Side-chain edits in a nanobody modelled against the toxin RelE

The target was the addiction module toxin RelE from Alphaproteobacteria.

Target sequence: MKAQWTIVLTESSIKEINKMGKSENERIQRFLYEKLLGSDDPRIFGKKLTGPLHQFWSYRVGDYRIISKIKDDVLTIIVVRVGHRKDVYEQEITH

Starting nanobody, numbered sequentially along the chain: EVQLQASGGGLVQPGGSLRLSCAASGIGIRFLVMSWYRQAPGKQREVVATIRQSGSTSYQDSVEGRFTISRDMAKNTVYLQMNSLKPEDTAVYFCNARLAEYSENQYWGQGTQVTVSS

Predicted starting complex, target first:
């Protein structure tokens, strides 16, 4: 049976997405619903982070990164940050 | 910024039907928990129907079987189909969006009036 995943965005991640230009905003959202929601395992498109961020996964969309926490017990992907690759790993993640 | 615009209200006789629409912008509705609320004069605002990111729905007991919440991803719009309307359904109806259990912020649309009277 195919797993049915849900994506939840944080208020900060929505703010970050809406600060982008229109085309980048659309690319980020399309990645979320076409790749992550369309897959049986959201991990195959991402990279598990190490160190202090070890409980998070990173996804690449152009120069942007989507930082997420994956909760298998409720089949939920929580998008906690979206940002440019230069900035996204240096800011504190609060959720 | 997430913005919601509700429409489709009106005057209808008992037993009639209306379909409310809530157009969202700023983010796709597949990422939101969407609800319809209503507020009658002198009463507190109450939730009527909810559709979650998974597509699962829930309804207030008094409207279950008569109202149906649905969504159109392509139009980024949530609907409330209201059938078998009764005078007690008279209220201002509001659409609402939430991010999930760990978001305390909600987004509200302006209300649309529904009046059920003979």

All structures and outcomes described here were predicted by computation, and none was measured.

The first mutant changed the binder's Arg30 to Leu, in CDR1, and was predicted to bind worse than the template, the best design so far. Arginine had rested against Tyr33 on a target helix. Leucine can also suit an aromatic ring, but the mutant could not be placed reliably, so the contacts did not explain the loss.

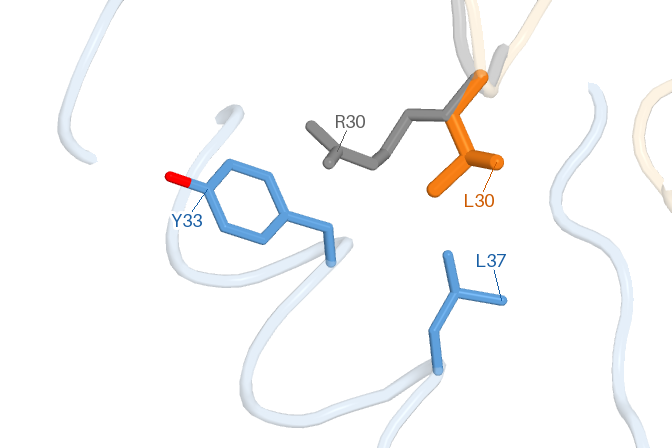
Arg30 to Leu on the template's pose near target Tyr33 and Leu37, with the old side chain gray, the new one orange and target residues blue. Here and below, any dashes link polar atoms that lie close in one sampled model; the discussion ignores those that don't recur across predictions.

Changing the binder's Arg30 to Gly had an essentially neutral predicted effect, and the template stayed. Glycine only grazed target Tyr33, but the framework residue Met73 now lay against that ring, perhaps compensating. The binder's Ser54 lost a backbone hydrogen bond to target Gln4. Arginine itself thus seemed dispensable.

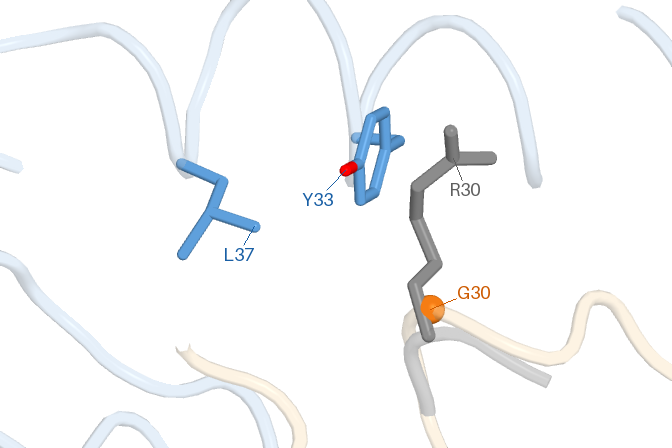
Arg30 to Gly near target Tyr33 and Leu37.

Two CDR3 edits, Leu99 to Ile and Tyr102 to Ile, gave a mutant inferior by the score. Leu99 had packed against target Thr10, Glu11 and Ile14, where a loop enters a helix, while Tyr102 had no consistent contact. Isoleucine branches closer to the backbone than leucine and may have fitted poorly, but no dependable pose emerged and neither edit was tested alone.

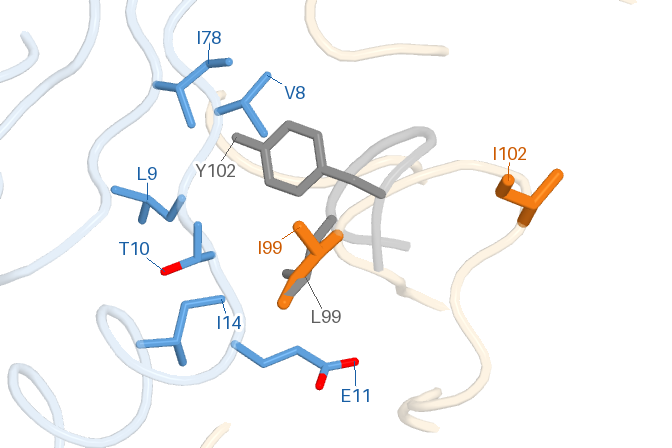
Leu99 to Ile and Tyr102 to Ile, with target Val8, Leu9, Thr10, Glu11, Ile14 and Ile78.

Arg30 to Ser in CDR1, together with Gln53 to Leu in CDR2, had a negative predicted effect. The original residues had touched target Tyr33 and Thr6, respectively, and the mutant's placement was uncertain. Since glycine had been tolerated at position 30, losing glutamine's polar amide beside the target's strand was a possible cause, though the pair could not establish it.

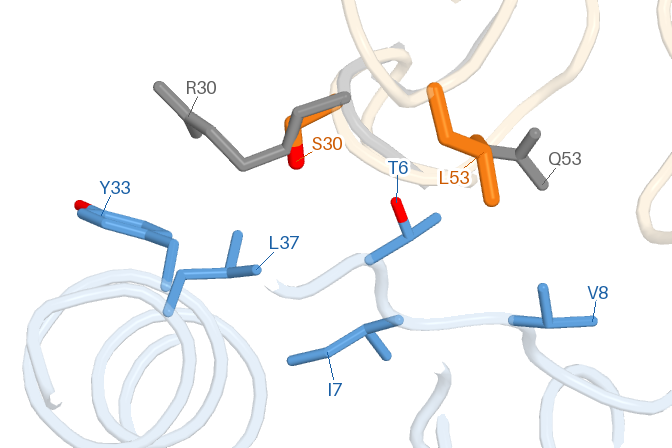
Arg30 to Ser and Gln53 to Leu on the template's pose, with target Thr6, Ile7, Val8, Tyr33 and Leu37.

With Phe31 to Val in CDR1, the binder was predicted to bind worse. The phenyl ring had reached Ile7 and Leu9 on the target's strand and Gln29, Leu32 and Tyr33 on its helix. No reliable pose was found with valine, which is also hydrophobic but was probably too short to span this largely nonpolar patch.

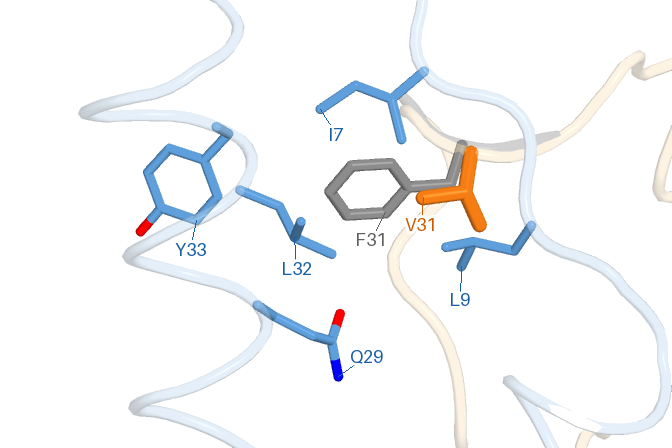
Phe31 to Val on the template's pose, with target Ile7, Leu9, Gln29, Leu32 and Tyr33.

The CDR3 edit Leu99 to Phe was inferior by the score. It put a larger, rigid ring where leucine had met target Thr10, Glu11 and Ile14. The space may have been too tight, although the modelled complex was too uncertain to show a clash.

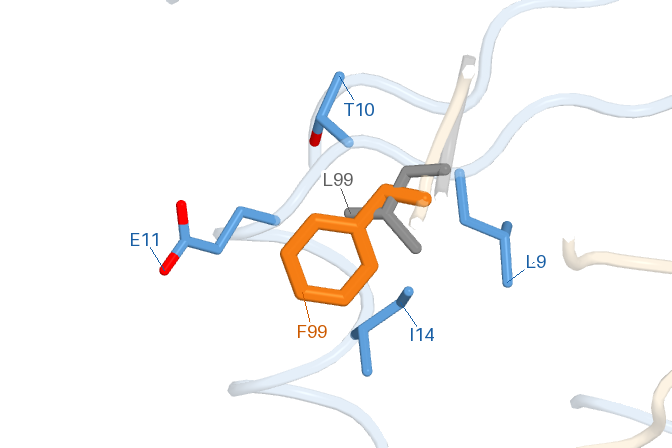
Leu99 to Phe beside target Leu9, Thr10, Glu11 and Ile14.

For the binder's Leu99 to Glu combined with Tyr102 to Phe, the predicted effect was negative, and no trustworthy pose resulted. The first edit brought a negative charge to a position beside target Glu11 and the nonpolar Ile14, inviting repulsion and costly burial. The second removed a hydroxyl from a residue with no regular contact. Glutamate was the likelier cause, but was not isolated.

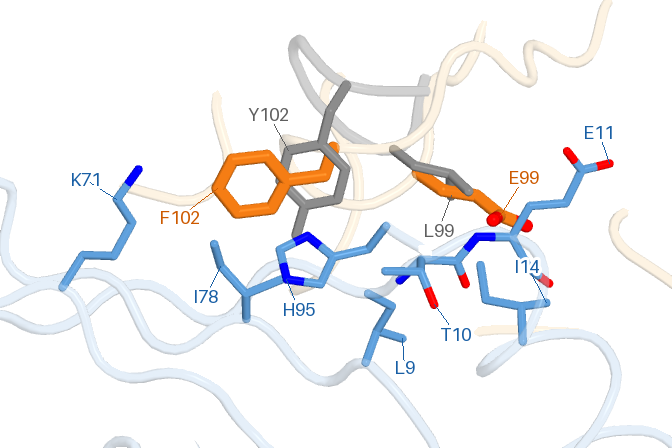
Leu99 to Glu and Tyr102 to Phe on the template's pose, with target Leu9, Thr10, Glu11, Ile14, Lys71, Ile78 and His95.

A mutant carrying Gln53 to Phe in CDR2 was predicted to bind worse. Glutamine had lain against target Thr6, whereas the phenylalanine mutant had no well-defined placement. Taken with the earlier leucine pair, this suggested that the position suited a flexible polar side chain more than a bulky hydrophobic one.

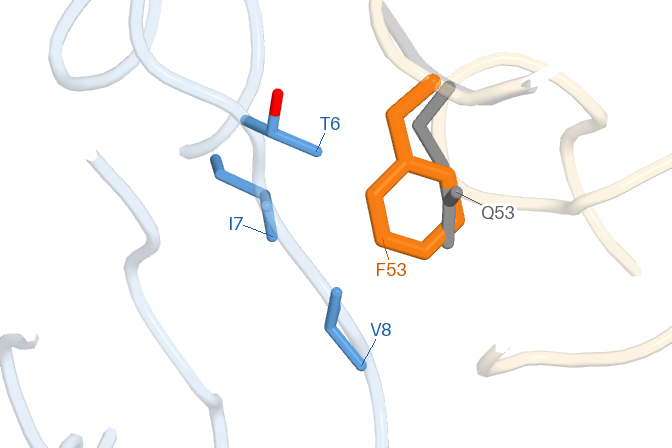
Gln53 to Phe on the template's pose, with target Thr6, Ile7 and Val8.

Ala100 to Pro, in CDR3, proved inferior by the score. Alanine had sat against Val8 on the target's strand. Proline restricts the backbone and lacks an amide hydrogen, so it may have distorted the loop, but there was no reliable structure in which to check.

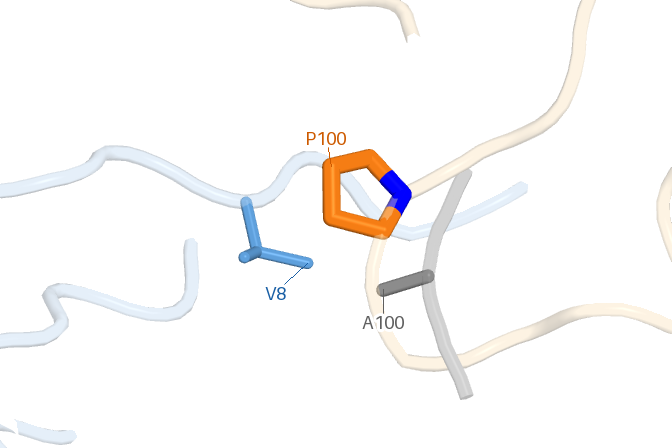
Ala100 to Pro beside target Val8.

The CDR3 edit Asn105 to Gln left predicted binding about the same and was not kept. Both amides packed against target Glu11, so the extra methylene group brought no new partner. Elsewhere, the backbone hydrogen bond from the binder's Ser54 to target Gln4 disappeared, again with no evident net cost.

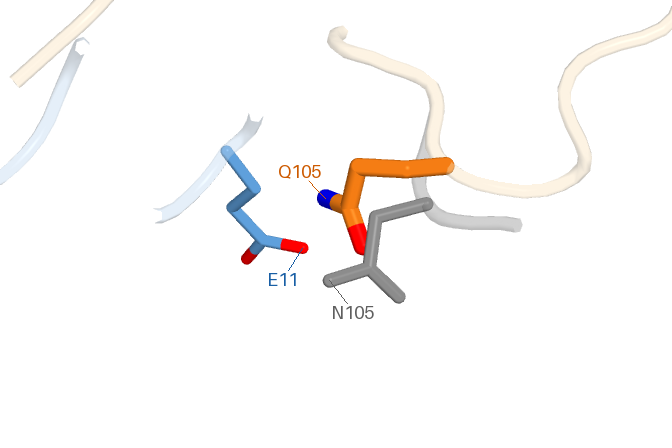
Asn105 to Gln beside target Glu11.

Ile27 to Val in CDR1 and Leu99 to Ala in CDR3 together gave a mutant predicted to bind far better, and it became the template. Ile27 had touched target Leu9 and Gln29, whereas Val27 lay against Ile14. Ala99 only brushed target Val8 through Glu11 and Ile14, where leucine had packed more firmly against the last two and Thr10.

Other contacts shifted too. The backbone hydrogen bond of the binder's Gly26 moved from target Asn18 to Gln29, and its Gln53 gained contact with target Val8. The binder's Val2 left target Ile14, and its Phe31 left target Tyr33. Two smaller side chains may have let the loops settle more comfortably, but the gain could not be assigned to either edit alone.

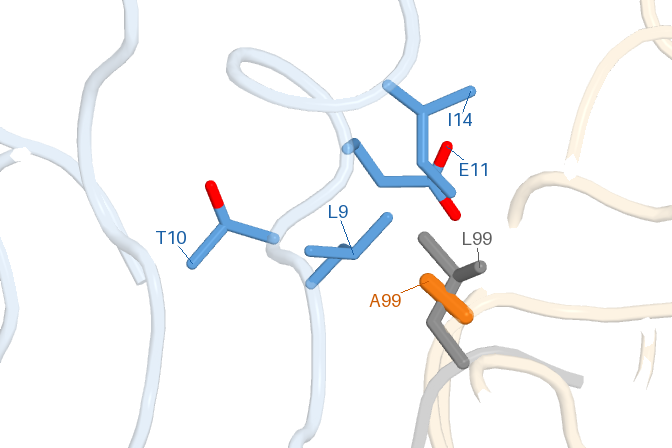
Leu99 to Ala beside target Leu9, Thr10, Glu11 and Ile14.

On this template, the CDR1 edits Phe31 to Tyr and Leu32 to Met had a strongly negative predicted effect. Phe31 had been nestled among target Ile7, Leu9, Gln29 and Leu32, while the binder's own Leu32 had only skimmed target Ile14. The mutant had no credible pose. Burying a hydroxyl in the nonpolar patch may have been costly, though methionine could also have contributed.

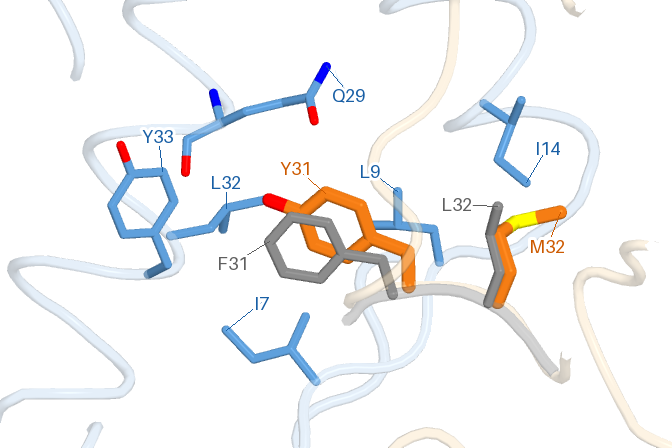
Phe31 to Tyr and Leu32 to Met on the template's pose, with target Ile7, Leu9, Ile14, Gln29, Leu32 and Tyr33.

Changing the binder's Ala99 to Tyr made the design inferior by the score. Alanine had sat lightly near target Val8 through Glu11 and Ile14. Tyrosine instead, in a different pose, packed against target Gln29, Arg30, Tyr33 and Glu34 and hydrogen-bonded to Arg30 and Glu34. The ring probably did not fit the original site, and richer contacts for one residue did not make a better complex.

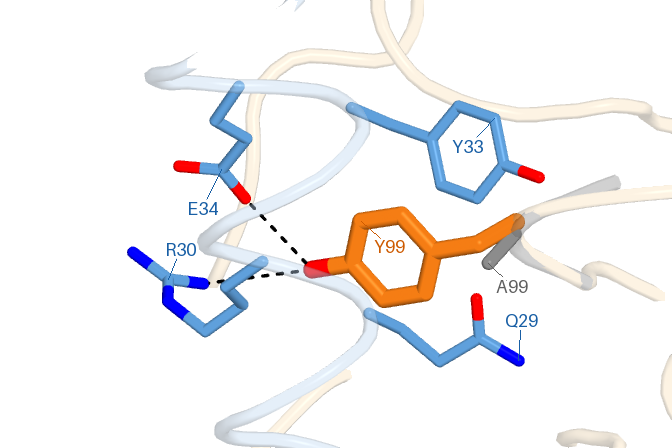
Ala99 to Tyr, with the template laid onto the mutant's pose, beside target Gln29, Arg30, Tyr33 and Glu34.

With Ala99 to His, the binder was predicted to bind far worse. Alanine's light contacts around target Thr10, Glu11 and Ile14 gave way to an uncertain placement. Phenylalanine, tyrosine and histidine had now all fared poorly here, consistent with too little room for a ring.

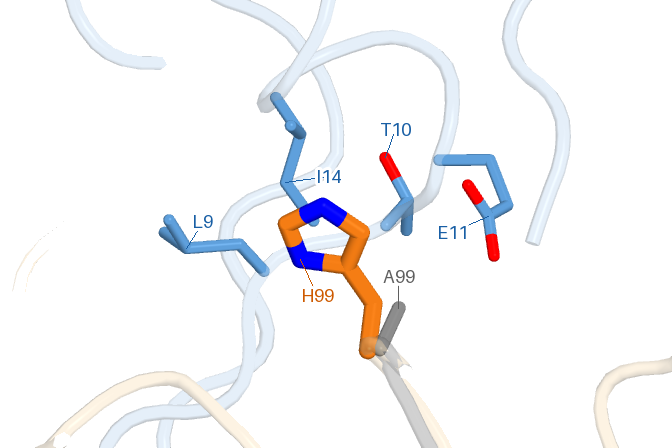
Ala99 to His on the template's pose, with target Leu9, Thr10, Glu11 and Ile14.

The binder's Arg30 to Leu, tried again on the current template, was superior by the score and was carried forward. Arginine had touched target Tyr33, while leucine reached both Tyr33 and Leu37, a helical turn apart, offering a nonpolar partner to each. The same edit had been unfavorable in the starting design. Its value therefore depended on Val27, Ala99 or both, perhaps because they changed how CDR1 met the helix.

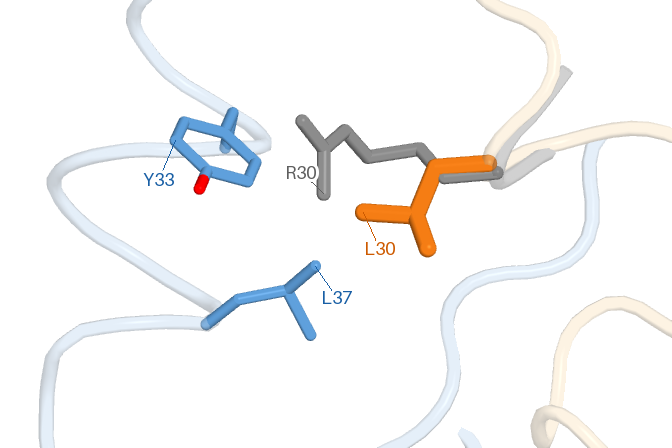
Arg30 to Leu beside target Tyr33 and Leu37.

Phe31 to Glu in CDR1 and Gln53 to Tyr in CDR2 produced a mutant far inferior by the score, with no reliable pose. A carboxylate replaced the ring that had lain among target Ile7, Leu9, Gln29 and Leu32, and a bulky ring replaced the glutamine against target Val8. Burying charge is usually costly, but both positions had already been sensitive to single edits, so either change could have done harm.

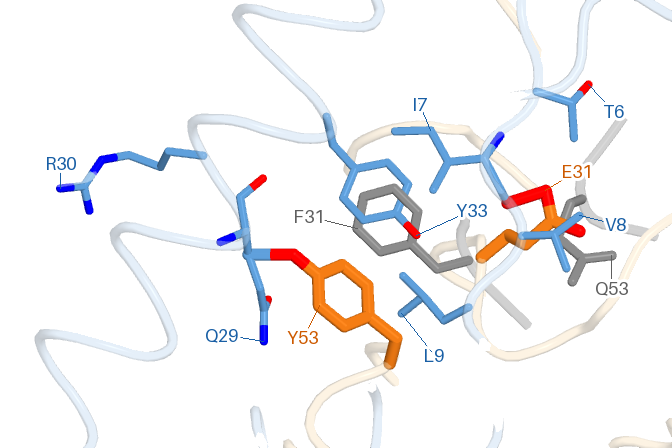
Phe31 to Glu and Gln53 to Tyr on the template's pose, with target Thr6, Ile7, Val8, Leu9, Gln29, Arg30 and Tyr33.

The predicted effect of Gly28 to Tyr, in CDR1, was positive, and this mutant became the template. Glycine had offered only a backbone hydrogen bond to target Gln29. Tyrosine kept that bond, lay along Glu26, Gln29, Arg30 and Tyr33 of the target's helix, and hydrogen-bonded to Glu26. A broad ring with a polar tip seemed well matched to this mixed polar and aromatic surface.

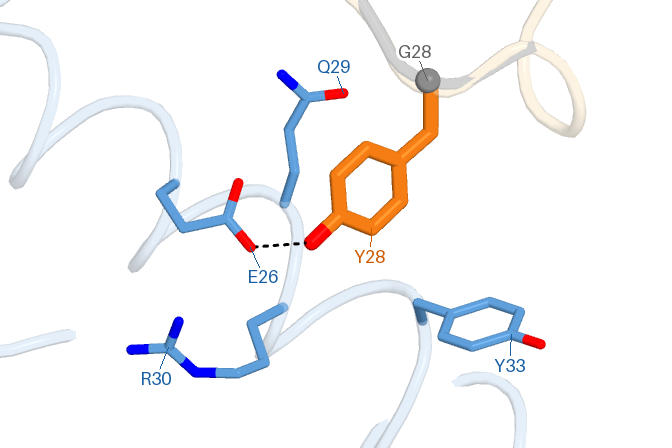
Gly28 to Tyr beside target Glu26, Gln29, Arg30 and Tyr33.

A mutant with Tyr28 to His in CDR1 and Ser54 to Asn in CDR2 was predicted to bind worse. Histidine retained the backbone bond to target Gln29 and the contact with Tyr33, but lost the hydrogen bond to Glu26 and the packing along Glu26, Gln29 and Arg30. Asn54 pressed against target Thr6, which serine had only brushed. The shorter reach of histidine was a plausible cause, although the edits were not separated.

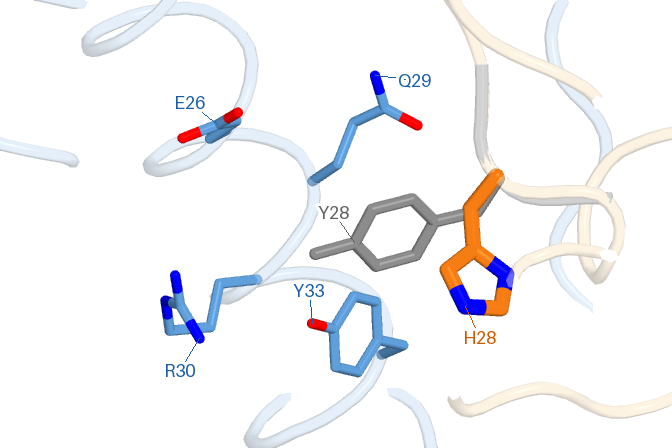
Tyr28 to His beside target Glu26, Gln29, Arg30 and Tyr33.

The best design overall carried Ile27 to Val, Gly28 to Tyr, Arg30 to Leu and Leu99 to Ala. It was predicted to bind far better than the starting nanobody, and its interface was modelled with confidence.

Final sequence: EVQLQASGGGLVQPGGSLRLSCAASGVYILFLVMSWYRQAPGKQREVVATIRQSGSTSYQDSVEGRFTISRDMAKNTVYLQMNSLKPEDTAVYFCNARAAEYSENQYWGQGTQVTVSS

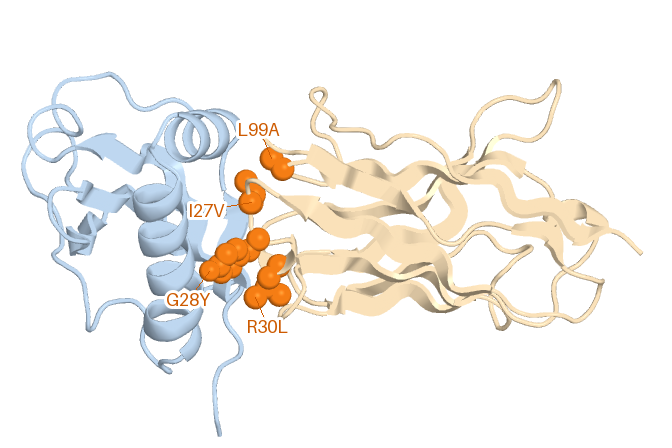
The whole final complex, with the target pale blue, the binder pale orange and the side chains that differ from the start as orange spheres.

Against this target, the predictions favored an interface carried mainly by CDR1. Phenylalanine at binder position 31 bridged target Ile7, Leu9, Gln29, Leu32 and, in the final model, Tyr33 again. Tyrosine at 28 covered the helix and hydrogen-bonded to target Glu26, while the backbones of Gly26 and Tyr28 bonded to target Gln29, and Gly26 also to Asn25. Small side chains at 27 and 99, favored as a pair, met target Ile14 and Glu11, and only in their company was leucine favored at 30, against target Tyr33. The binder's Met73 on Tyr33, Gln53 on Val8 and Asn105, hydrogen-bonded to Glu11, completed the interface.

The predictions argued against rings at binder position 99, proline at 100, phenylalanine at 53 and valine at 31. Less certainly, because the evidence came from paired edits, they also discouraged polar or charged groups at 31, glutamate or isoleucine at 99, leucine or tyrosine at 53 and histidine at 28.